User: The target is a GIY-YIG nuclease family protein from Eubacteriales: MDKSRKKELQMEYKLRKPDMGVFAISCSGNGKHYVGYAQDLKGKMNGHYFKVSSGFHPNRRMLADWKEYGEQAFEMKVLEQLPYDEKEENKMDYTKELQELQLKWISKLEKAEEL
The starting binder is a nanobody: EVQLVESGGGLVQPGGSLRLSCTASGMPARIYDVGWYRQAPGNQRELAATISPDGTTKYADSVKGRFTISRDKNTVYLQMNSLKPEDTAVYYCHLDYLDKSGIFRFYWGQGTQVTVSS

Predicted starting complex, target first:
Amino acid sequence: MDKSRKKELQMEYKLRKPDMGVFAISCSGNGKHYVGYAQDLKGKMNGHYFKVSSGFHPNRRMLADWKEYGEQAFEMKVLEQLPYDEKEENKMDYTKELQELQLKWISKLEKAEEL
Amino acid sequence: EVQLVESGGGLVQPGGSLRLSCTASGMPARIYDVGWYRQAPGNQRELAATISPDGTTKYADSVKGRFTISRDKNTVYLQMNSLKPEDTAVYYCHLDYLDKSGIFRFYWGQGTQVTVSS
């Protein structure tokens, strides 16, 4: 990605500022929680739904649960939003903070694992 | 019950234009994002464009500058200009929101075919 393209993406992100945080894809059939994170929560959750419903999802354990229990047993829910750092207006990458938040929730929930 | 009615697909030559529309009923426009995902043969479904209740838009890089999404109440339009063969796909209207409990809710349309071919 060239420098001009990177600057365009940074500006679009600052103007839009999607909700970011940690979410779970949960199966009521076995009580499992597959915990993920995203800087664009709704965008990432949509992507996961499309992949798993199409049989292409890289998390093979979740895909197997989907096949066994069906779509009706699954629910996607935001666990916690991560607020943007108001003092660092130019910060674009929150991966470390999101991963820390993800691990917190995995340790907190019964039967939770990384998505 | 949420219902999505799509229209506007078809066959067009490279460089041409199409305008897709999607009408959502059964839910107030102010509470959901709505837009378009597309799926080409052999590929995974990908975002093309969305618009939120406050008018904020999001576009895939591959369509920026060529596609424009707009909303008039419960109807969302996707103006597709300078179409390329690579834009050939089934385009799905998609509506989503987080409910008060934080649960992700979503609905998909049936899809409309867009074919860009000489």
């Amino acid at each position: 990605m060239d420098k001009s393209r990177k600057k365009e993406l940074q500006m679009e992100y600052k103007l839009r500022k999607p909700d970011m945080g940690v979410f779970a894809i949960s199966c009521s059939g076995n009580g499992k929680h597959y915990v993920g994170y995203a800087q664009d929560l709704k965008g990432k959750m949509n992507g996961h739904y499309f992949k798993v419903s199409s049989g292409f999802h890289p998390n093979r354990r979740m895909l197997a649960d989907w096949k066994e229990y069906g779509e009706q047993a699954f629910e996607m829910k935001v666990l916690e939003q991560l607020p943007y750092d108001e003092k660092e207006e130019n910060k674009m990458d929150y991966t470390k903070e999101l991963q820390e938040l993800q691990l917190k929730w995995i340790s907190k929930l019964e039967k939770a694992e990384e998505l | 019950e949420v219902q999505l009615v799509e229209s506007g697909g078809g066959l067009v030559q490279p460089g041409g234009s199409l305008r897709l529309s999607c009408t959502a009923s059964g839910m107030p426009a102010r509470i959901y994002d709505v837009g378009w995902y597309r799926q080409a043969p052999g590929n995974q479904r990908e975002l093309a464009a969305t618009i939120s209740p406050d008018g904020t838009t999001k576009y895939a890089d591959s369509v920026k500058g060529r596609f424009t999404i707009s909303r008039d109440k419960n109807t969302v339009y996707l103006q597709m200009n300078s179409l390329k063969p690579e834009d050939t796909a089934v385009y799905y209207c998609h509506l989503d929101y987080l409910d008060k409990s934080g649960i992700f809710r979503f609905y998909w349309g049936q899809g409309t075919q867009v074919t860009v071919s000489s």
Where do they meet?

Reply: At a helical surface of the target carrying Lys42, Met45, Asn46, Tyr49 and Phe50, and along a neighbouring strand from Glu75 to Val78. Numbering is sequential along each chain, with no antibody scheme. All structures and effects here are computed predictions, and real binding may differ.

User: What happens to predicted affinity when Phe104Pro is introduced into the binder?

Reply: Predicted affinity falls. Phe104, in CDR3, rests against the target's Lys42, Met45, Asn46 and Met76, and forms a backbone hydrogen bond with Met76. The mutant has no reliable placement on the target. Proline lacks both the aromatic ring and a backbone NH, and either loss could matter.

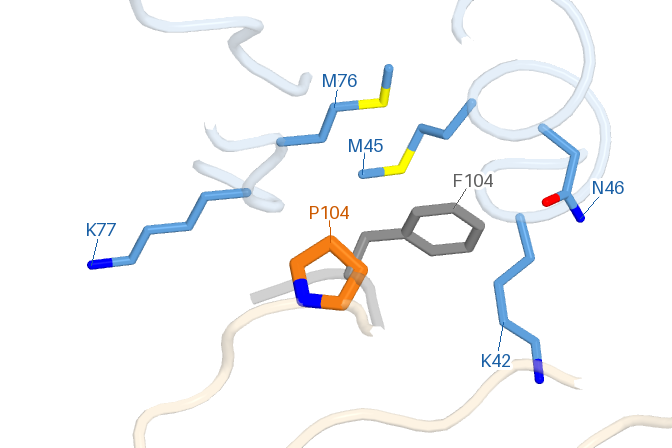
Phe104Pro overlaid on the earlier pose near target Lys42, Met45, Asn46 and Met76, with the old side chain gray, the new one orange and target residues blue. Throughout, dashed lines are the polar contacts of just the one model drawn; some don't hold up in repeat predictions, and the text doesn't count them.

User: True or false: compared with the running best, still the starting design, Asp33Ser with His94Gly changes predicted binding very little.

Reply: False; predicted binding deteriorates. Asp33 in CDR1 forms a salt bridge with the target's Lys42, and His94 in CDR3 hydrogen-bonds to its Asn46. Serine has no charge and glycine no side chain, which may be why the mutant docks uncertainly.

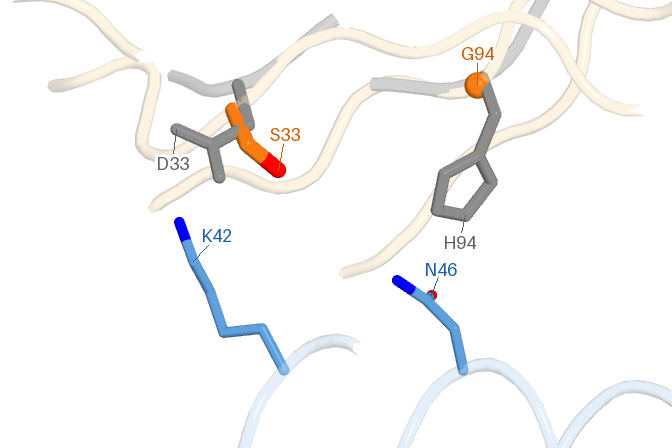
Asp33Ser and His94Gly overlaid on the earlier pose, with target Lys42 and Asn46.

User: Is binding expected to be preserved in the Ser101Ile mutant?

Reply: Yes, essentially preserved in the prediction. Either side chain at this CDR3 position only grazes the target's Lys77, so the extra hydrophobic bulk seems to have little to engage. Binder Thr56 loses contact with target Arg16 at no evident cost. The edit is not kept.

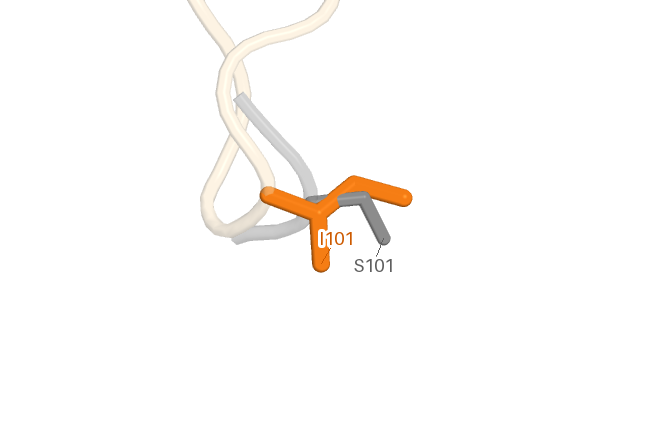
Ser101Ile, with no target residue near enough to draw.

User: Is the mutant with Thr57Ile and Gly102Ile a stronger binder?

Reply: No, it's predicted to be weaker. Thr57 in CDR2 has no consistent target contact, while Gly102 in CDR3 hydrogen-bonds backbone to backbone with the target's Val78. The mutant's position is uncertain. Isoleucine branches close to the backbone and might disturb that pairing, but either edit could be responsible.

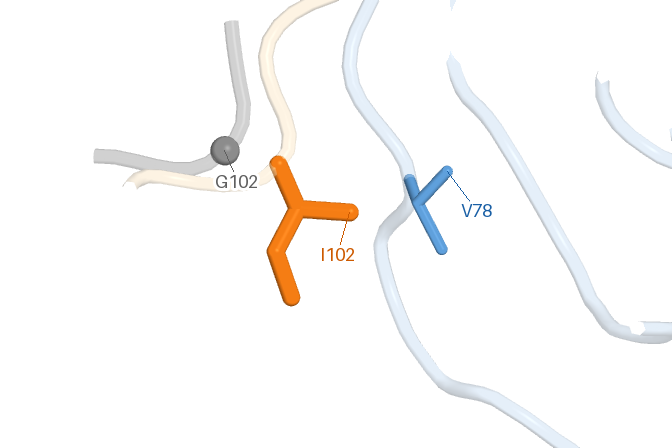
Gly102Ile beside target Val78.

User: Is binding lost with Phe104Thr and Phe106Arg?

Reply: Yes, modelled binding declines. Phe104 lies between the target's helix and strand, and Phe106, also in CDR3, leans on its Tyr49. Swapping both rings for polar side chains plausibly removes much of the hydrophobic contact, and no dependable complex emerges.

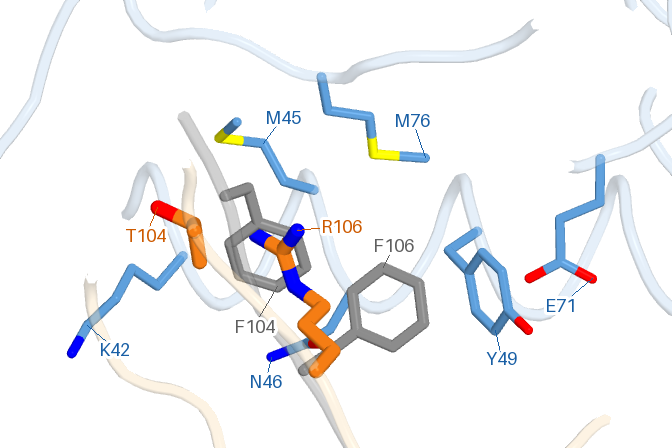
Phe104Thr and Phe106Arg overlaid on the earlier pose, with target Met45, Asn46, Tyr49 and Met76.

User: What do Asp33Asn and Thr56Ser do to affinity?

Reply: Computed affinity falls, and the docking becomes unclear. Asparagine keeps aspartate's shape but cannot form the salt bridge with target Lys42. Serine drops a methyl group from CDR2's Thr56, which touches target Arg16. That contact also disappears harmlessly with Ser101Ile, so the lost charge is the likelier cause, though unproven.

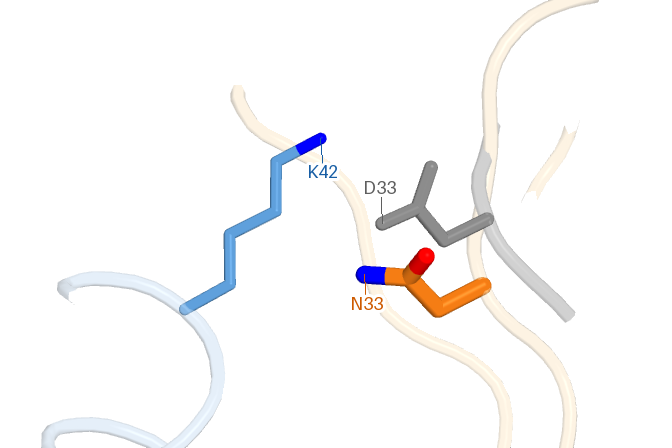
Asp33Asn beside target Lys42.

User: True or false: Lys58Arg with Phe104Val makes little difference to predicted binding.

Reply: False; it is predicted to deteriorate, with no convincing bound arrangement. Lys58 in CDR2 forms a salt bridge with the target's Asp40, which arginine could in principle retain. Valine is hydrophobic but probably too short to span target Met45, Asn46 and Met76 as Phe104 does. The two effects cannot be separated.

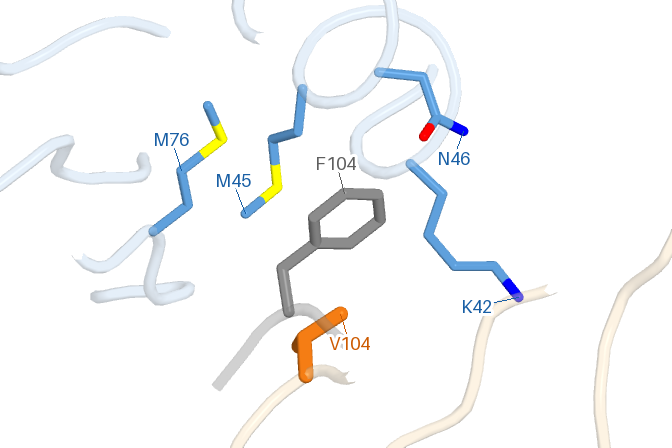
Phe104Val overlaid on the earlier pose, with target Lys42, Met45, Asn46 and Met76.

User: Does binding survive Ser101Ala with Phe106Trp?

Reply: It is predicted to be preserved and improved, making this the running best. Ala101 just brushes target Lys77, as serine does. Trp106 keeps the contact with target Tyr49 and also reaches Glu71, touching it and hydrogen-bonding to it. Binder Phe104 now meets Tyr49 too, and framework Trp108 hydrogen-bonds to that tyrosine, while Thr56 leaves target Arg16. The larger ring and its NH may explain the gain, although neither edit appears alone.

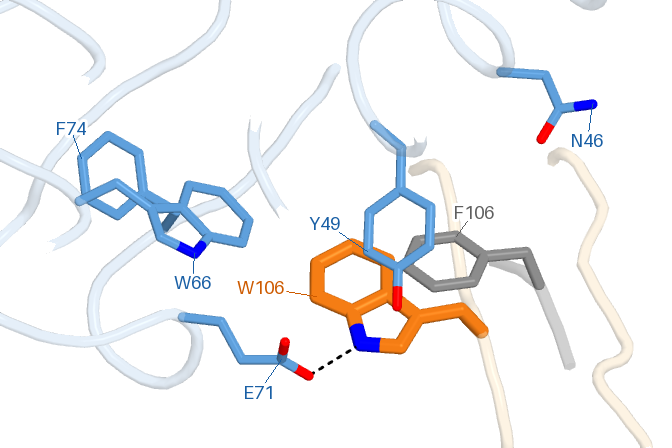
Phe106Trp among target Asn46, Tyr49, Trp66, Glu71 and Phe74.

User: Do Leu98Met and Phe104His give a stronger binder?

Reply: No, a far weaker one is predicted, with no settled position on the target. In the running best, CDR3's Leu98 nestles against target Lys42, Met45 and Val78, and Phe104 also touches Met45. Methionine is more flexible than leucine, and histidine smaller and more polar than phenylalanine, so either could loosen this hydrophobic cluster.

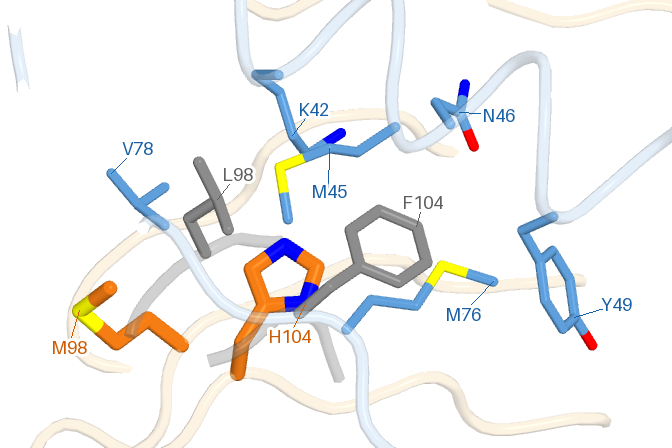
Leu98Met and Phe104His overlaid on the earlier pose, with target Lys42, Met45, Tyr49, Met76 and Val78.

User: Is binding lost with Asp96Tyr?

Reply: No, the prediction shows a gain, and this becomes the running best. Asp96 in CDR3 hydrogen-bonds to target Asn46 in the starting design, but by this stage forms a salt bridge with Lys42. Tyrosine lies against both residues. Binder His94 recovers its hydrogen bond to Asn46, while Phe104 loses touch with Lys42. Covering this surface with a ring seems worth more than the charge, perhaps because binder Asp33 already offers Lys42 an acid.

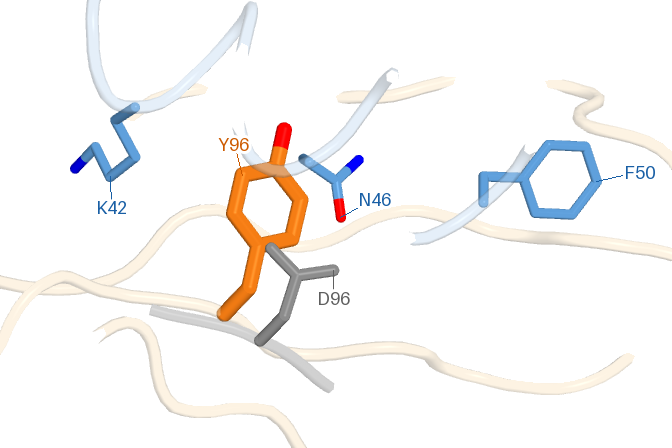
Asp96Tyr near target Lys42, Asn46 and Phe50.

User: What happens to affinity with Leu98Lys and Ile103Pro?

Reply: Predicted affinity falls sharply, and the mutant cannot be placed with any certainty. Lysine brings a positive charge to where Leu98 meets target Lys42, Met45 and Val78. Ile103 in CDR3 lies across target Glu75 and Lys77, between the binder residues that pair with that strand, and proline could distort this stretch. Either may do the damage.

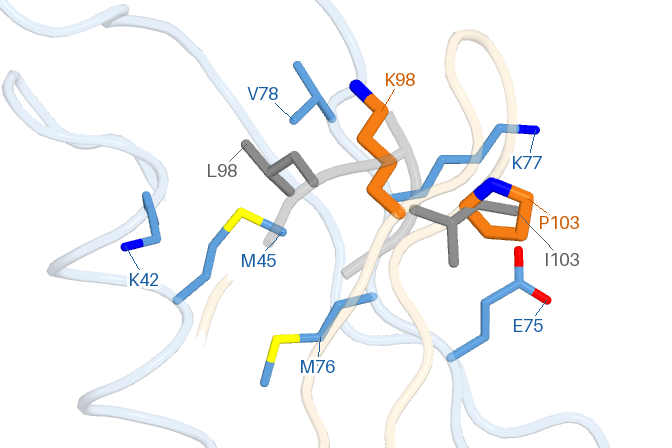
Leu98Lys and Ile103Pro, with target Lys42, Met45, Glu75, Lys77 and Val78.

User: True or false: Phe104Tyr with Trp106Asp leaves predicted binding much as it is.

Reply: False; predicted binding deteriorates greatly, and no clear docking remains. Tyrosine adds a hydroxyl where Phe104 sits near target Met45 and Met76. Aspartate replaces a ring that touches and hydrogen-bonds to target Tyr49 and Glu71, and may repel that glutamate. With so drastic a partner edit, tyrosine's own effect is unknown.

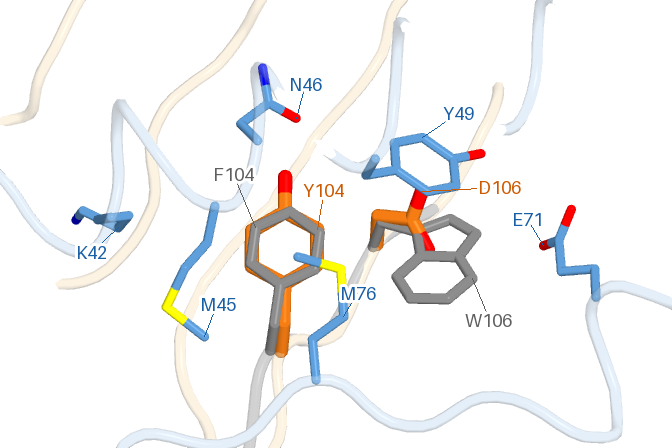
Phe104Tyr and Trp106Asp overlaid on the earlier pose, with target Met45, Tyr49, Glu71 and Met76.

User: Is binding preserved with Pro53Ser and Gly102Met?

Reply: Preserved and improved, according to the prediction, so both edits join the running best. Pro53 in CDR2 only skims target Lys42, whereas serine hydrogen-bonds to it. Met102 keeps the backbone bond with target Val78 and adds side-chain contact there. Both plausibly help. Position 102 therefore need not be glycine, and unbranched methionine may fit more easily than the earlier isoleucine.

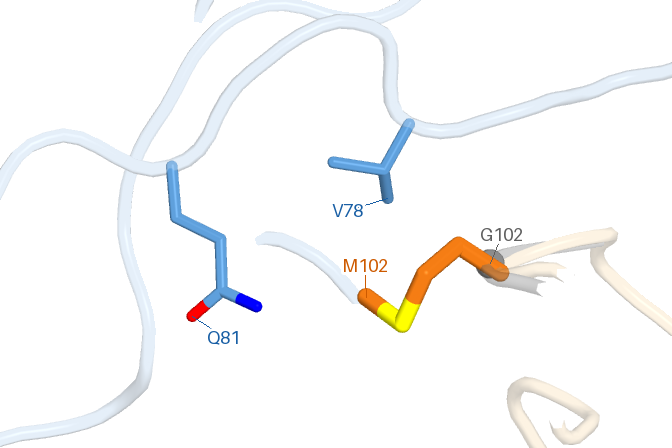
Gly102Met beside target Val78 and Gln81.

User: Is the mutant with Tyr96Met and Leu98Val a stronger binder?

Reply: No, it's expected to be much weaker. Met96 touches target Lys42 but gives up tyrosine's contact with Asn46. Val98 hardly reaches Lys42 and loses leucine's contacts with target Met45 and Val78. Other binder contacts go too: Asp33's close fit against Lys42, His94's hydrogen bond to Asn46 and Phe104's contact with Tyr49. Together, the smaller side chains seem to leave the interface underfilled.

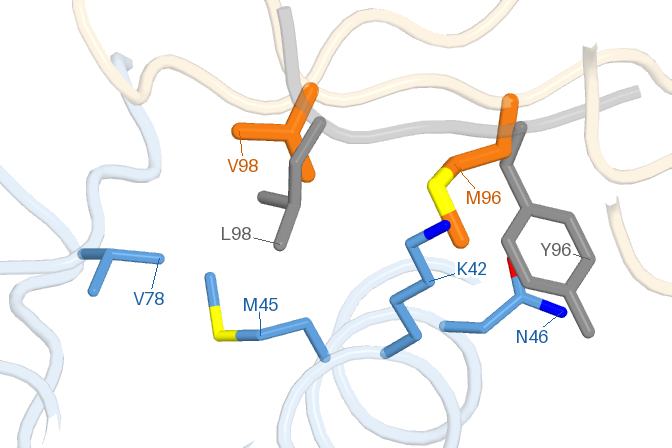
Tyr96Met and Leu98Val, with target Lys42, Met45, Asn46 and Val78.

User: Is binding lost with Leu98Ile?

Reply: No, modelled binding improves, giving a new running best. Isoleucine keeps the contacts with target Lys42 and Val78 and trades Met45 for Leu41. The backbone of binder Ile31 gains a hydrogen bond to Lys42, and Met102 reaches target Gln81. Since leucine and isoleucine are the same size, shape probably makes the difference.

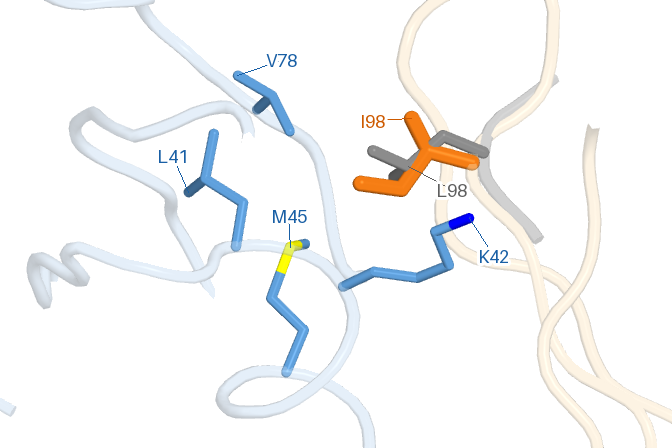
Leu98Ile among target Leu41, Lys42, Met45 and Val78.

User: What happens to affinity when Ile31Pro and Asp33Glu are introduced into CDR1?

Reply: Predicted affinity falls. Glu33 retains the salt bridge and close contact with target Lys42, but Pro31 loses the backbone hydrogen bond and is left at that lysine's fringe. Binder Ser53 also loses its bond to Lys42, Ile98 leaves target Leu41, and framework Arg45 leaves target Phe50. A regained hydrogen bond from Trp106 to target Glu71 does not compensate. A stiffer loop or a longer acid may upset the arrangement around Lys42.

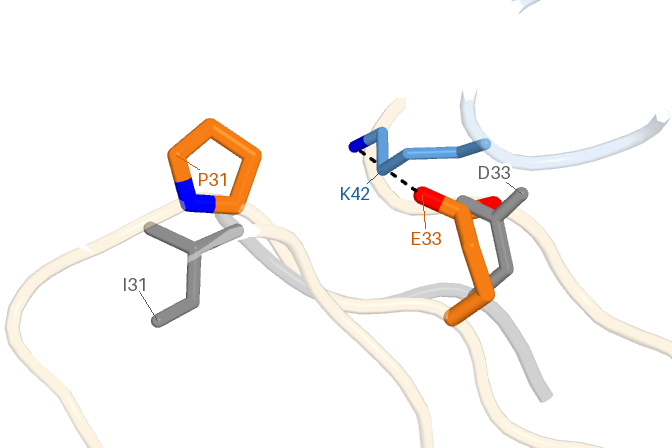
Ile31Pro and Asp33Glu beside target Lys42.

User: Which design is best overall?

Reply: The one carrying Pro53Ser, Asp96Tyr, Leu98Ile, Ser101Ala, Gly102Met and Phe106Trp. It is predicted to bind far better than the start, with a confidently modelled interface.
Its sequence is: EVQLVESGGGLVQPGGSLRLSCTASGMPARIYDVGWYRQAPGNQRELAATISSDGTTKYADSVKGRFTISRDKNTVYLQMNSLKPEDTAVYYCHLYYIDKAMIFRWYWGQGTQVTVSS

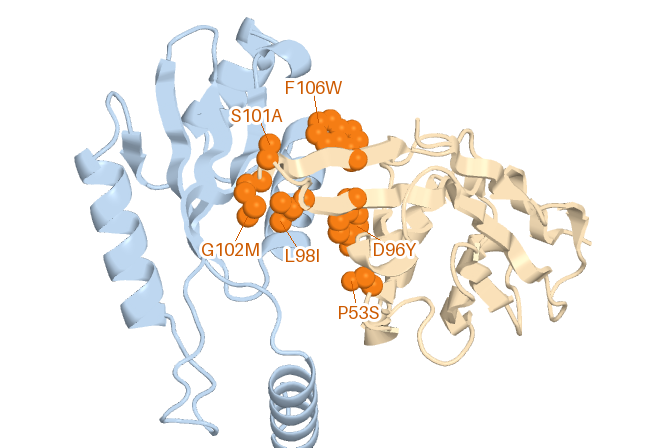
The final complex, with the target pale blue, the binder pale orange and side chains that differ from the start as orange spheres.

User: What does this target want from a binder?

Reply: The predictions favor a CDR3 that pairs with the target's strand and covers the adjacent helix. Binder positions 102 and 104 make backbone bonds to target Val78 and Met76, with Ile103 lying along the strand between them. The preferred side chains are phenylalanine at 104, isoleucine at 98 and methionine at 102 for the hydrophobic patch, tyrosine at 96 over target Lys42 and Asn46, and tryptophan at 106 against target Tyr49 and Glu71. Position 101 seems tolerant.

They also favor polar partners around that core. Target Lys42 is met by the binder's Asp33, Ser53 and Ile31 backbone, target Asn46 by His94 and framework Tyr37, and target Tyr49 by Trp106 and Trp108.

The predictions argue against proline in the strand-pairing stretch, replacing Phe104 or Asp33, a short side chain at 98, and charges at 98 or 106. Apart from Phe104Pro, those warnings come from paired edits, so the blame on any one residue is tentative.